# Mutating a minibinder against Streptomyces thioredoxin

The target was thioredoxin from Streptomyces.

Target sequence: MSLIAFLSPNCAPCRTKLPELVAYATAEPGGPDRMLAVVVGEPEECERFVRELSPVARVVVEPKGGPVCAALRVDAFPATLRVHADRDRTVVIGHVVDLAREASRR

Starting binder sequence: MSSSALLRAYRRAMARMARFLSRHSSAATIIMIRLMRAQARRMRRAEREERRRRRRRRRSSRKLERLFSAFMIAMEFFVDLIISA

The two are predicted to dock like this:
């Protein structure tokens, strides 16, 4: 089971969410491969987010309206999606609002 | 890397992902297919922009490199998700 987080440096709630995501990802027993962090903005604006997330997640930087946001239908930030695959399908379960509760489900 | 070499690498990666998707006959590939389509649109736009820049001054493949790198990271995440299911 994995998480996809969408963050924008230009978004005040995202700046608040960043340390929570880093703490969650640091504690993940499966390591950085269990989180994809999609940081949305111009590359220069994203430098802090990339620096802090890179040790604990796979990190993508893309512009507003980019391919990953389009594919997952994300247009508001922050967003955190719980994703898993079973034998026959990949299922996006939905938005995760409470990372502490999500950590206890592991 | 030159723009031509980068685009060839990108097309090879797209073909590899298409072959992966043909081997996994589940609905699990819908997100990957949407990502490939969105990436293709963005690459075409970036290629047109690069051609316009070449008319005025030296060209740069930095934007194309960033788009390709981001695409590969995201696709590999979904590949790994499917394989470890």
């Amino acid at each position: 089971m994995s998480l996809i987080a969408f963050l924008s440096p230009n978004c005040a709630p995202c700046r608040t969410k960043l340390p929570e995501l880093v703490a969650y990802a640091t504690a993940e027993p499966g390591g950085p491969d269990r989180m994809l962090a999609v940081v949305v903005g111009e590359p220069e604006e994203c430098e802090r987010f990339v620096r802090e997330l890179s040790p604990v997640a796979r990190v993508v930087v893309e512009p507003k309206g980019g391919p990953v946001c389009a594919a997952l239908r994300v247009d508001a930030f922050p967003a955190t999606l719980r994703v898993h695959a079973d034998r026959d399908r990949t299922v996006v379960i939905g938005h995760v609002v409470d990372l502490a509760r999500e950590a206890s489900r592991r | 890397m030159s723009s031509s070499a980068l685009l060839r690498a990108y097309r090879r990666a797209m073909a590899r992902m298409a072959r992966f998707l043909s081997r996994h006959s589940s609905a699990a590939t819908i997100i990957m297919i949407r990502l490939m389509r969105a990436q293709a649109r963005r690459m075409r736009r970036a290629e047109r922009e690069e051609r316009r820049r070449r008319r005025r001054r030296r060209r740069s493949s930095r934007k194309l490199e960033r788009l390709f790198s981001a695409f590969m990271i995201a696709m590999e995440f979904f590949v790994d998700l499917i394989i470890s299911a």

All structures and binding outcomes described here were predicted by computation, not measured.

## The helical faces opposite target Arg58 and Pro67

Variant 1 mutated the binder with p.Ala38Val + p.Ala70Trp + p.Asp80Ser. Ala38 had rested on target Pro67, Ala70 had grazed target Val60 and Val61, and Asp80 had formed a salt bridge with target Arg58. Predicted affinity was far lower than for the starting design, and no reliable binding mode emerged. Crowding by tryptophan or loss of the charge pair could have been responsible.

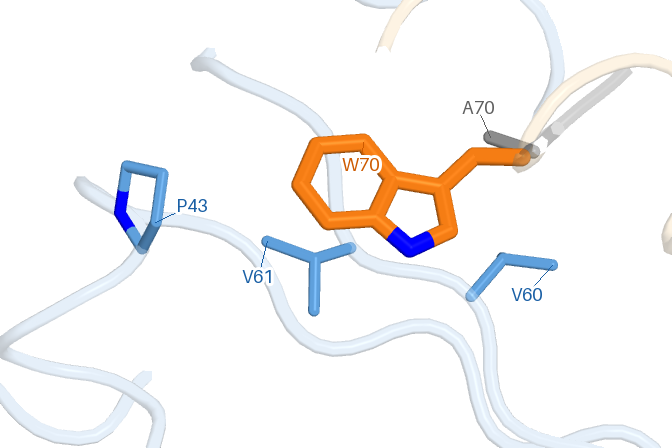
Binder p.Ala70Trp near target Pro43, Val60 and Val61, with the old side chain gray, the new one orange and target residues blue. Each close-up shows one of several predicted models, with close polar atoms joined by dashes; the text counts only contacts that most of the models share.

Variant 2 carried p.Arg34Met + p.Phe77Val. Binder Arg34 had hydrogen-bonded to the backbone of target Ala71, near the like-charged target Arg73, while Phe77 had nestled among target Ser2, Ile4, Met35, Leu36 and Arg58. The pair was computed to be highly unfavorable. The binder could not be placed with confidence, perhaps because valine lacked the ring's reach, although methionine also removed a hydrogen-bond donor.

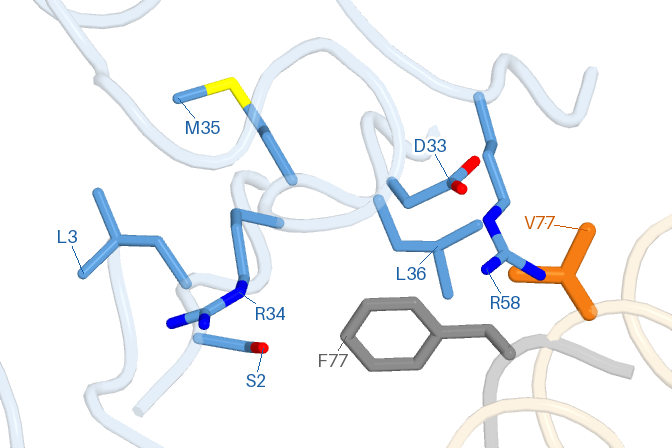
Binder p.Phe77Val, overlaid on the earlier pose, beside target Met35, Leu36 and Arg58.

Variant 3, p.Ala38Val + p.Glu76Asp + p.Phe77Ala, changed the same ring, the alanine on target Pro67, and Glu76, whose backbone had hydrogen-bonded to target Arg58. By the model, it was much less likely to bind. No dependable complex formed; alanine probably left the ring's space empty.

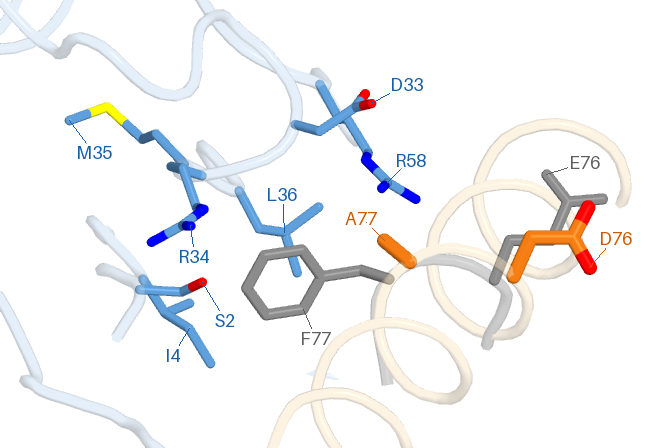
Binder p.Phe77Ala + p.Glu76Asp, overlaid on the earlier pose, near target Ile4, Leu36 and Arg58.

In variant 4, p.Ser26Asp + p.Phe77Gln replaced the ring and a loop serine that had brushed target Asp88 and Arg89. This was expected to reduce affinity greatly, leaving the starting design as the running best. The pose was unresolved. A polar amide may have suited the largely nonpolar site poorly, and aspartate may have repelled target Asp88.

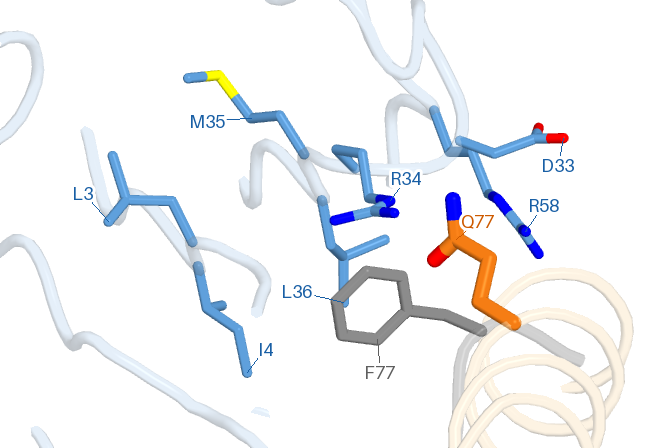
Binder p.Phe77Gln, overlaid on the earlier pose, among target Ile4, Met35 and Leu36.

## Around the target strands bearing Ser2, Val60 and Val83

Variant 5 introduced p.Ala28Leu + p.Arg66Gln + p.Leu81Ile. Ala28 had touched target Arg89, Arg66 had lain against target Pro43, and Leu81 had met target Val83 and His84. Predicted affinity was higher, and this became the running best. Leu28 reached target Val91, Ile81 met target Ser2, and Gln66 only skimmed target Pro43 and Val61. Binder Arg42 lost its hydrogen bond to the backbone of target Lys64, and binder Phe78 and Ala85 eased away from target Leu72 and Ala85, respectively. The larger nonpolar side chain at 28 may have outweighed these losses, but it was not tested alone.

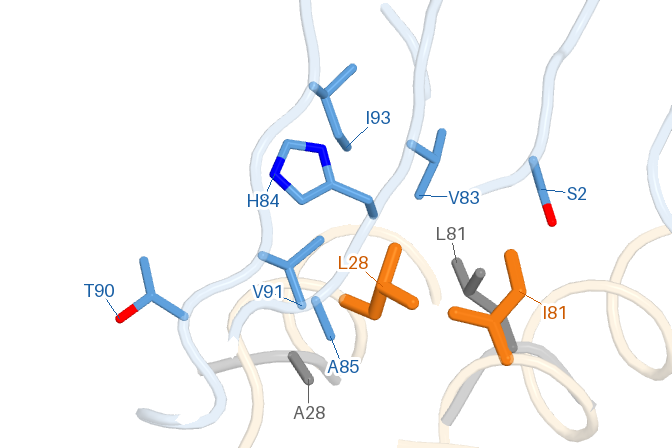
Binder p.Leu81Ile + p.Ala28Leu with target Ser2, Val83, His84 and Val91.

Variant 6 added p.Ala27Ser + p.Glu76Asp + p.Phe77Leu. Ala27 had contacted target Val91, Glu76 had grazed target Arg58, and Phe77 had kept its original site. The result was far inferior by the score, with no trustworthy pose. Hydrophobicity alone may have been insufficient at 77, since leucine lacks a flat aromatic face.

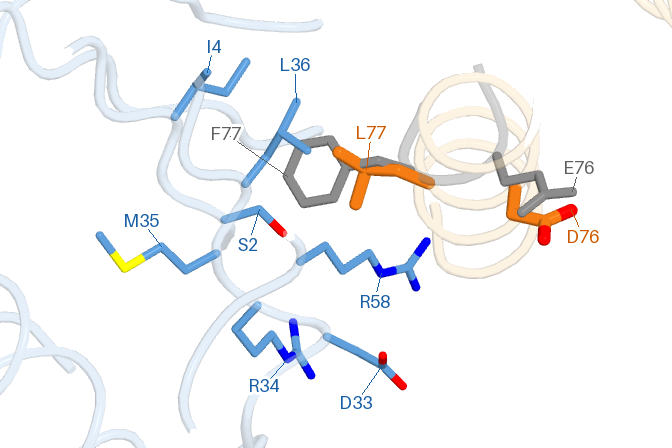
Binder p.Phe77Leu + p.Glu76Asp, overlaid on the earlier pose, beside target Met35, Leu36 and Arg58.

Variant 7, p.Ala27Glu + p.Gln39Thr, replaced residues lying against target Val91 and Pro67, respectively. It was computed to be favorable and became the running best. Both new side chains made only glancing contacts, Glu27 with target Val91 and Val92 and Thr39 with target Pro67, but binder Leu67 now settled against that proline. A small shift in helix packing might have supplied the gain.

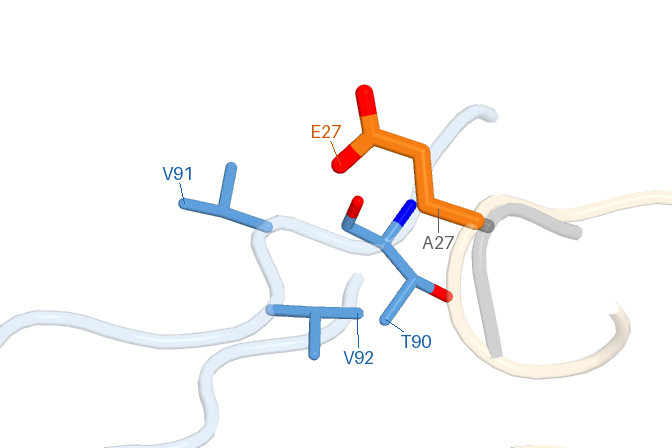
Binder p.Ala27Glu near target Thr90, Val91 and Val92.

Variant 8 combined p.Ala38Leu + p.Ile73Thr + p.Ala85Asn. Ala38 had sat on target Pro67, Ile73 had covered target Val59 and Val60, and the binder's terminal Ala85 had brushed target Ala85 and Asp86. Predicted affinity was about the same, so the running best stayed. Leu38 spread across target Pro67, Ala70 and Ala71, Thr73 kept only target Val60, and Asn85 met target Ala85. The backbone of binder Glu76 again hydrogen-bonded to target Arg58. Gains and losses may have cancelled.

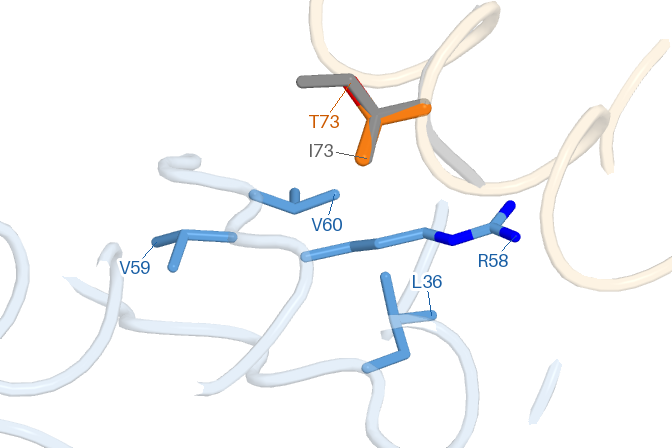
Binder p.Ile73Thr opposite target Val59 and Val60.

Variant 9, p.Ser26Asn + p.Ala38Leu + p.Ile73Thr, repeated two of those mutations and changed a serine that by then had no stable partner. By the score, it was level with the running best. Leu38 and Thr73 behaved as before, while Asn26 reached target Val91 and Glu27 met target Ile93. The added contacts apparently brought no net benefit.

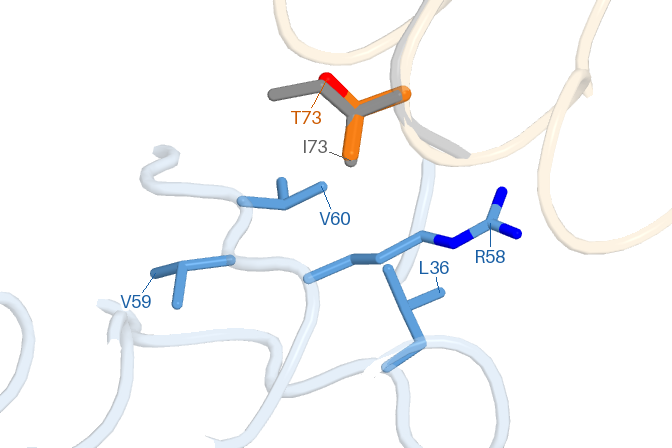
Binder p.Ile73Thr with target Leu36, Arg58, Val59 and Val60.

## The binder's periphery and C-terminal helix

In variant 10, p.Ser26Asn + p.Ser69Arg replaced two serines, neither in sustained contact with the target. The pair was computed to be neutral and was not kept. Asn26 again found target Val91 and Arg69 remained unengaged, suggesting that this edge contact mattered little.

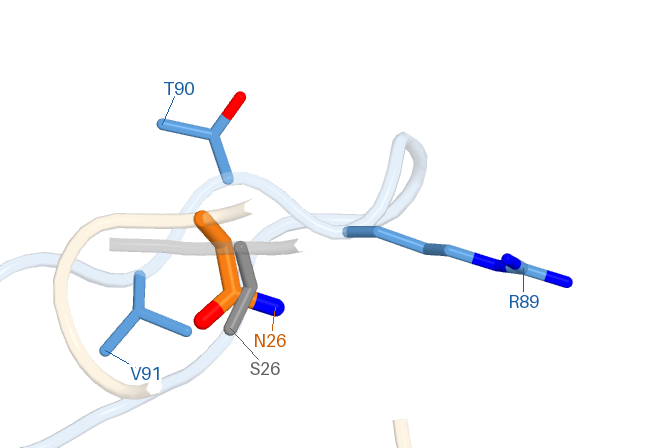
Binder p.Ser26Asn beside target Arg89, Thr90 and Val91.

Variant 11 carried p.Glu50Asp + p.Arg58Glu + p.Ala85Asn. Binder Glu50 and Arg58 had lacked lasting target contacts, and the terminal alanine had only skimmed target Ala85 and Asp86. The combination was expected to enhance affinity and became the running best. Asn85 rested on target Ala85, while Asp50 and Glu58 found no partners. The same terminal contact had appeared in variant 8 without a net gain, so the contacts did not clearly explain this result.

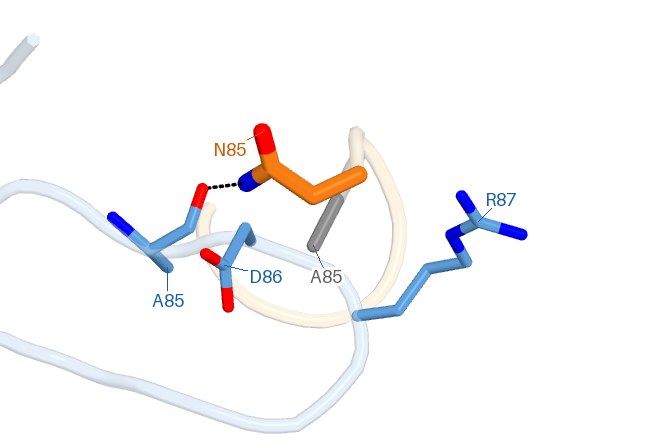
Binder p.Ala85Asn near target Ala85, Asp86 and Arg87.

Variant 12 was p.Ile31Asn + p.Ile73Tyr + p.Phe77Val. Ile31 had leaned on target Leu72, Ile73 on target Val59 and Val60, and Phe77 on the patch around target Leu36. Predicted affinity was much lower, and the binder's position became uncertain. Added polarity at 31, bulk at 73 and lost volume at 77 could each have spoiled hydrophobic packing.

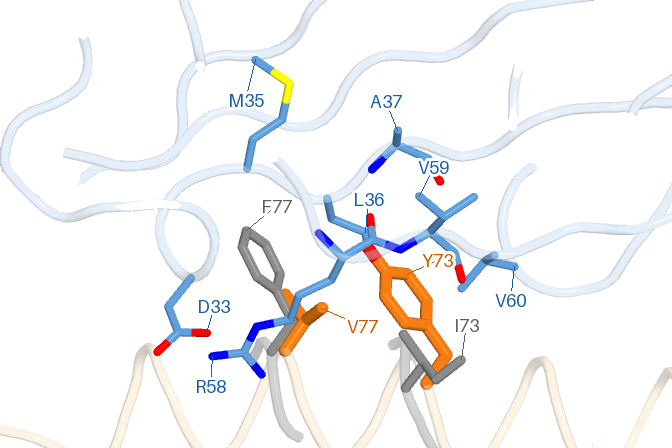
Binder p.Phe77Val + p.Ile73Tyr, overlaid on the earlier pose, with target Leu36, Arg58, Val59 and Val60.

Variant 13, p.Ala38Met + p.Phe77Gln + p.Asn85His, altered the ring and the residues touching target Pro67 and Ala85. The model made it far less likely to bind and gave no convincing complex. As in variant 4, glutamine at 77 was a plausible cause, though not an isolated one.

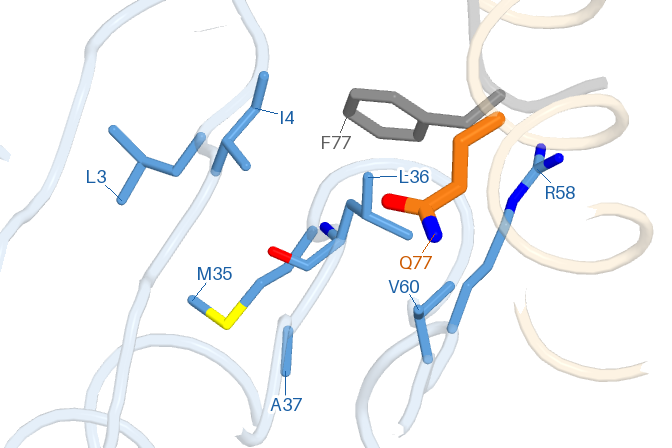
Binder p.Phe77Gln, overlaid on the earlier pose, near target Ile4, Met35, Leu36 and Arg58.

## The target's Gly65 loop, Pro67 helix and nearby strands

Variant 14 introduced p.Ser25Pro + p.Ser26Asn + p.Arg42Ala. Neither serine had a regular partner, but Arg42 had lain along target Pro67 and, in this running best, hydrogen-bonded to the backbone of target Gly65. The variant was inferior by the score. Ala42 scarcely reached the proline, and Ile73 lost target Val59. New contacts from binder Asn26, Ile31 and Ala70 to target Val91, Ala71 and Val60, respectively, apparently could not make up for the arginine.

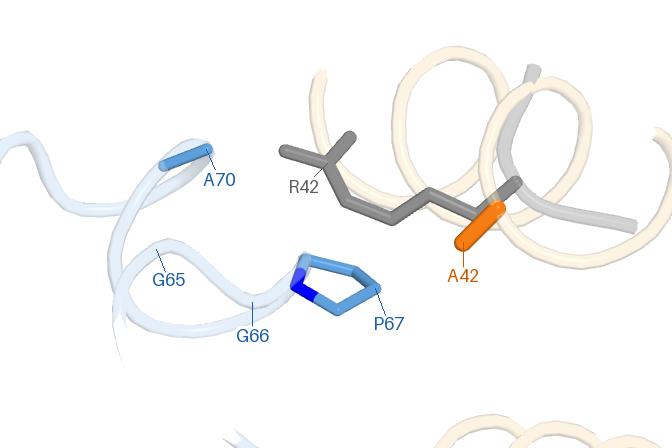
Binder p.Arg42Ala beside target Gly65, Gly66 and Pro67.

Variant 15 carried p.Ser25Asp + p.Phe78Met + p.Asn85Ser. Ser25 had been unengaged, Phe78 had touched target Ile4, and Asn85 had met target Ala85. Predicted affinity was essentially unchanged, and the running best stood. Asp25 grazed target Asp88, Ser85 preserved the terminal contact, and Met78 lost its partner, while Phe77 gained target Arg34. The ring at 78 therefore seemed less important than its neighbor.

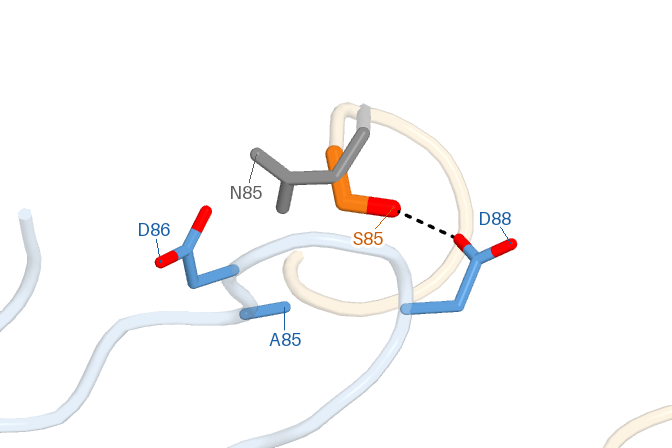
Binder p.Asn85Ser with target Ala85, Asp86 and Asp88.

In variant 16, p.Ile30Arg + p.Arg42Ala + p.Phe78Leu changed an unengaged isoleucine, the arginine at target Gly65 and Pro67, and the ring on target Ile4. It was computed to be unfavorable. Arg30 found no partner, Ala42 and Leu78 kept only faint contacts, and Ile73 again lost target Val59, although binder Ile31, Thr39 and Ala70 gained packing. The resemblance to variant 14 pointed to the missing arginine, whose hydrogen bond alanine could not supply.

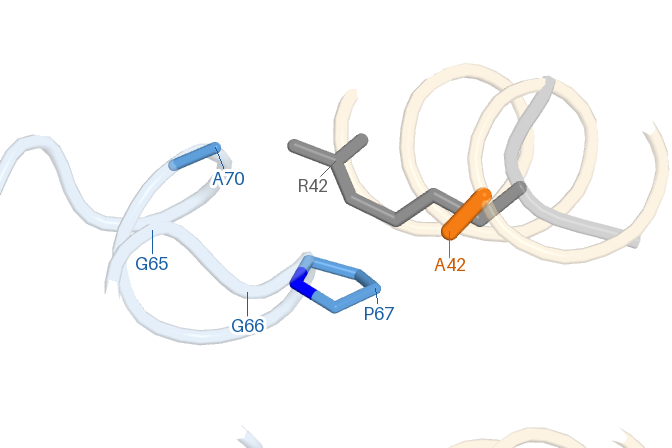
Binder p.Arg42Ala opposite target Gly65, Pro67 and Ala70.

Variant 17, p.Thr39Ile + p.Arg42Ser + p.Glu76Tyr, replaced that arginine and two residues making light contact, Thr39 with target Pro67 and Glu76 with target Arg58. It was expected to reduce affinity sharply, and no reliable pose was found. Serine was probably too short to reach target Gly65, and the steeper fall than with alanine suggested that the other mutations might also have hurt.

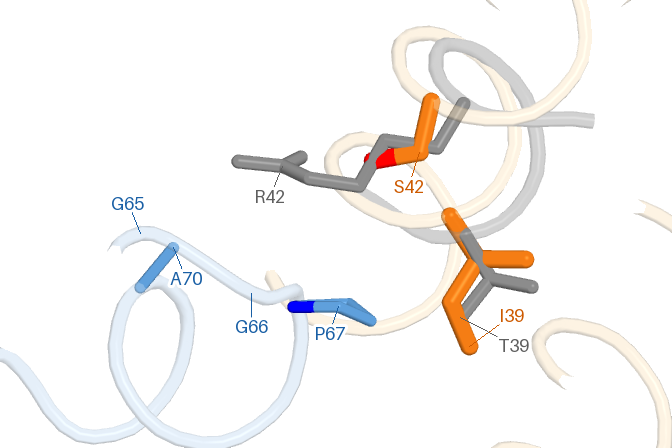
Binder p.Arg42Ser + p.Thr39Ile near target Gly65, Gly66 and Pro67.

Variant 18 combined p.Glu76Leu + p.Phe77Ala + p.Asp80Thr. All three original residues had met target Arg58, through a light touch, ring packing and a salt bridge, respectively. Predicted affinity was far lower. The binder had no well-defined placement, plausibly because both the aromatic anchor and the neighboring negative charges were gone.

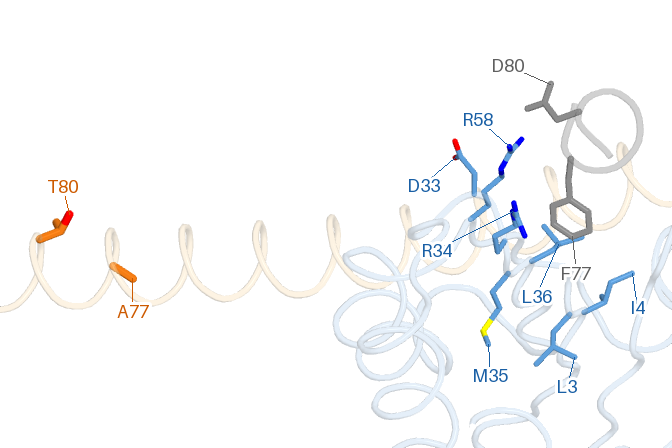
Binder p.Phe77Ala + p.Asp80Thr, overlaid on the earlier pose, with target Ile4, Leu36 and Arg58.

Variant 19 was p.Glu27Lys + p.Leu35Ile + p.Asp80Glu. Glu27 had brushed target Thr90, Leu35 had spanned target Pro67, Val68 and Ala71, and Asp80 had paired with target Arg58. By the model, it was about as likely to bind as the running best, and it was not kept. Lys27 skimmed target Arg89 and Val91, Ile35 retained only target Ala71, Glu80 merely grazed target Arg58, and binder Leu67 left target Pro67. The contacts did not explain why these losses cost so little.

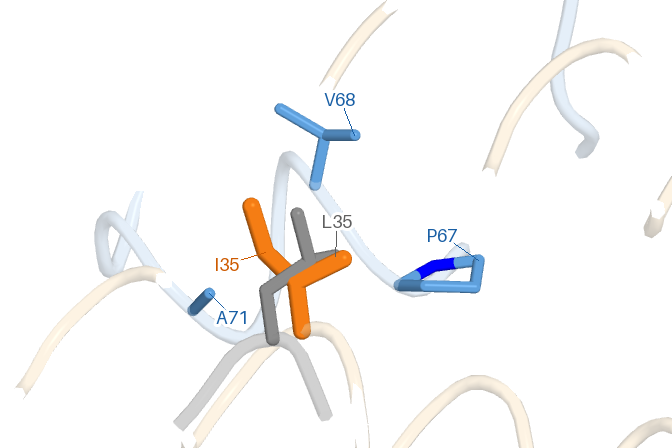
Binder p.Leu35Ile against target Pro67, Val68 and Ala71.

## The interface as a whole

The overall best was variant 11, which accumulated p.Ala27Glu + p.Ala28Leu + p.Gln39Thr + p.Glu50Asp + p.Arg58Glu + p.Arg66Gln + p.Leu81Ile + p.Ala85Asn. It was far superior to the starting design by the score, and its interface was predicted with confidence.

Final binder sequence: MSSSALLRAYRRAMARMARFLSRHSSELTIIMIRLMRATARRMRRAEREDRRRRRRRERSSRKLEQLFSAFMIAMEFFVDIIISN

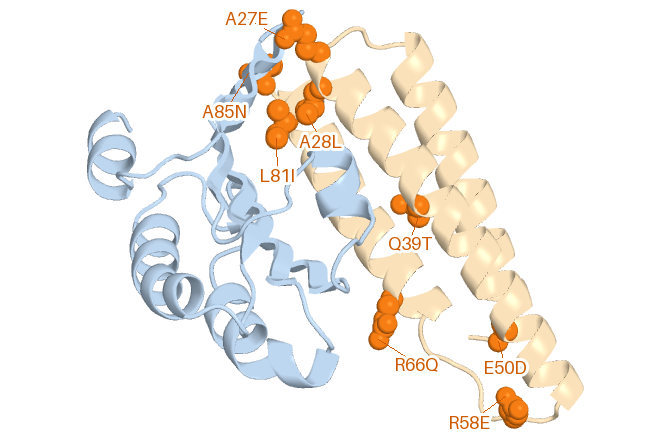
The final complex, with the target pale blue, the binder pale orange and side chains differing from the start as orange spheres.

Above all, the predictions favored phenylalanine at binder position 77, seated among target Ser2, Ile4, Met35, Leu36 and Arg58. Every variant with alanine, valine, leucine or glutamine there had far lower predicted affinity, although each carried other mutations. With the same caveat, the predictions favored arginine at 42, long enough to lie along target Pro67 and hydrogen-bond to the adjacent loop.

Around these anchors, the favored design offered nonpolar side chains: binder Ile31, Leu35, Ala38 and Leu67 against the target helix from Pro67 to Leu72, and binder Leu28, Ile73, Phe78 and Ile81 against the target strands. An acidic residue at 80 appeared preferable opposite target Arg58, though glutamate was tolerated without a clear salt bridge. Binder positions 26, 27, 78 and 85 were more forgiving. The predictions argued against removing the ring at 77, shortening 42 and, more tentatively, placing large aromatics at 70, 73 or 76.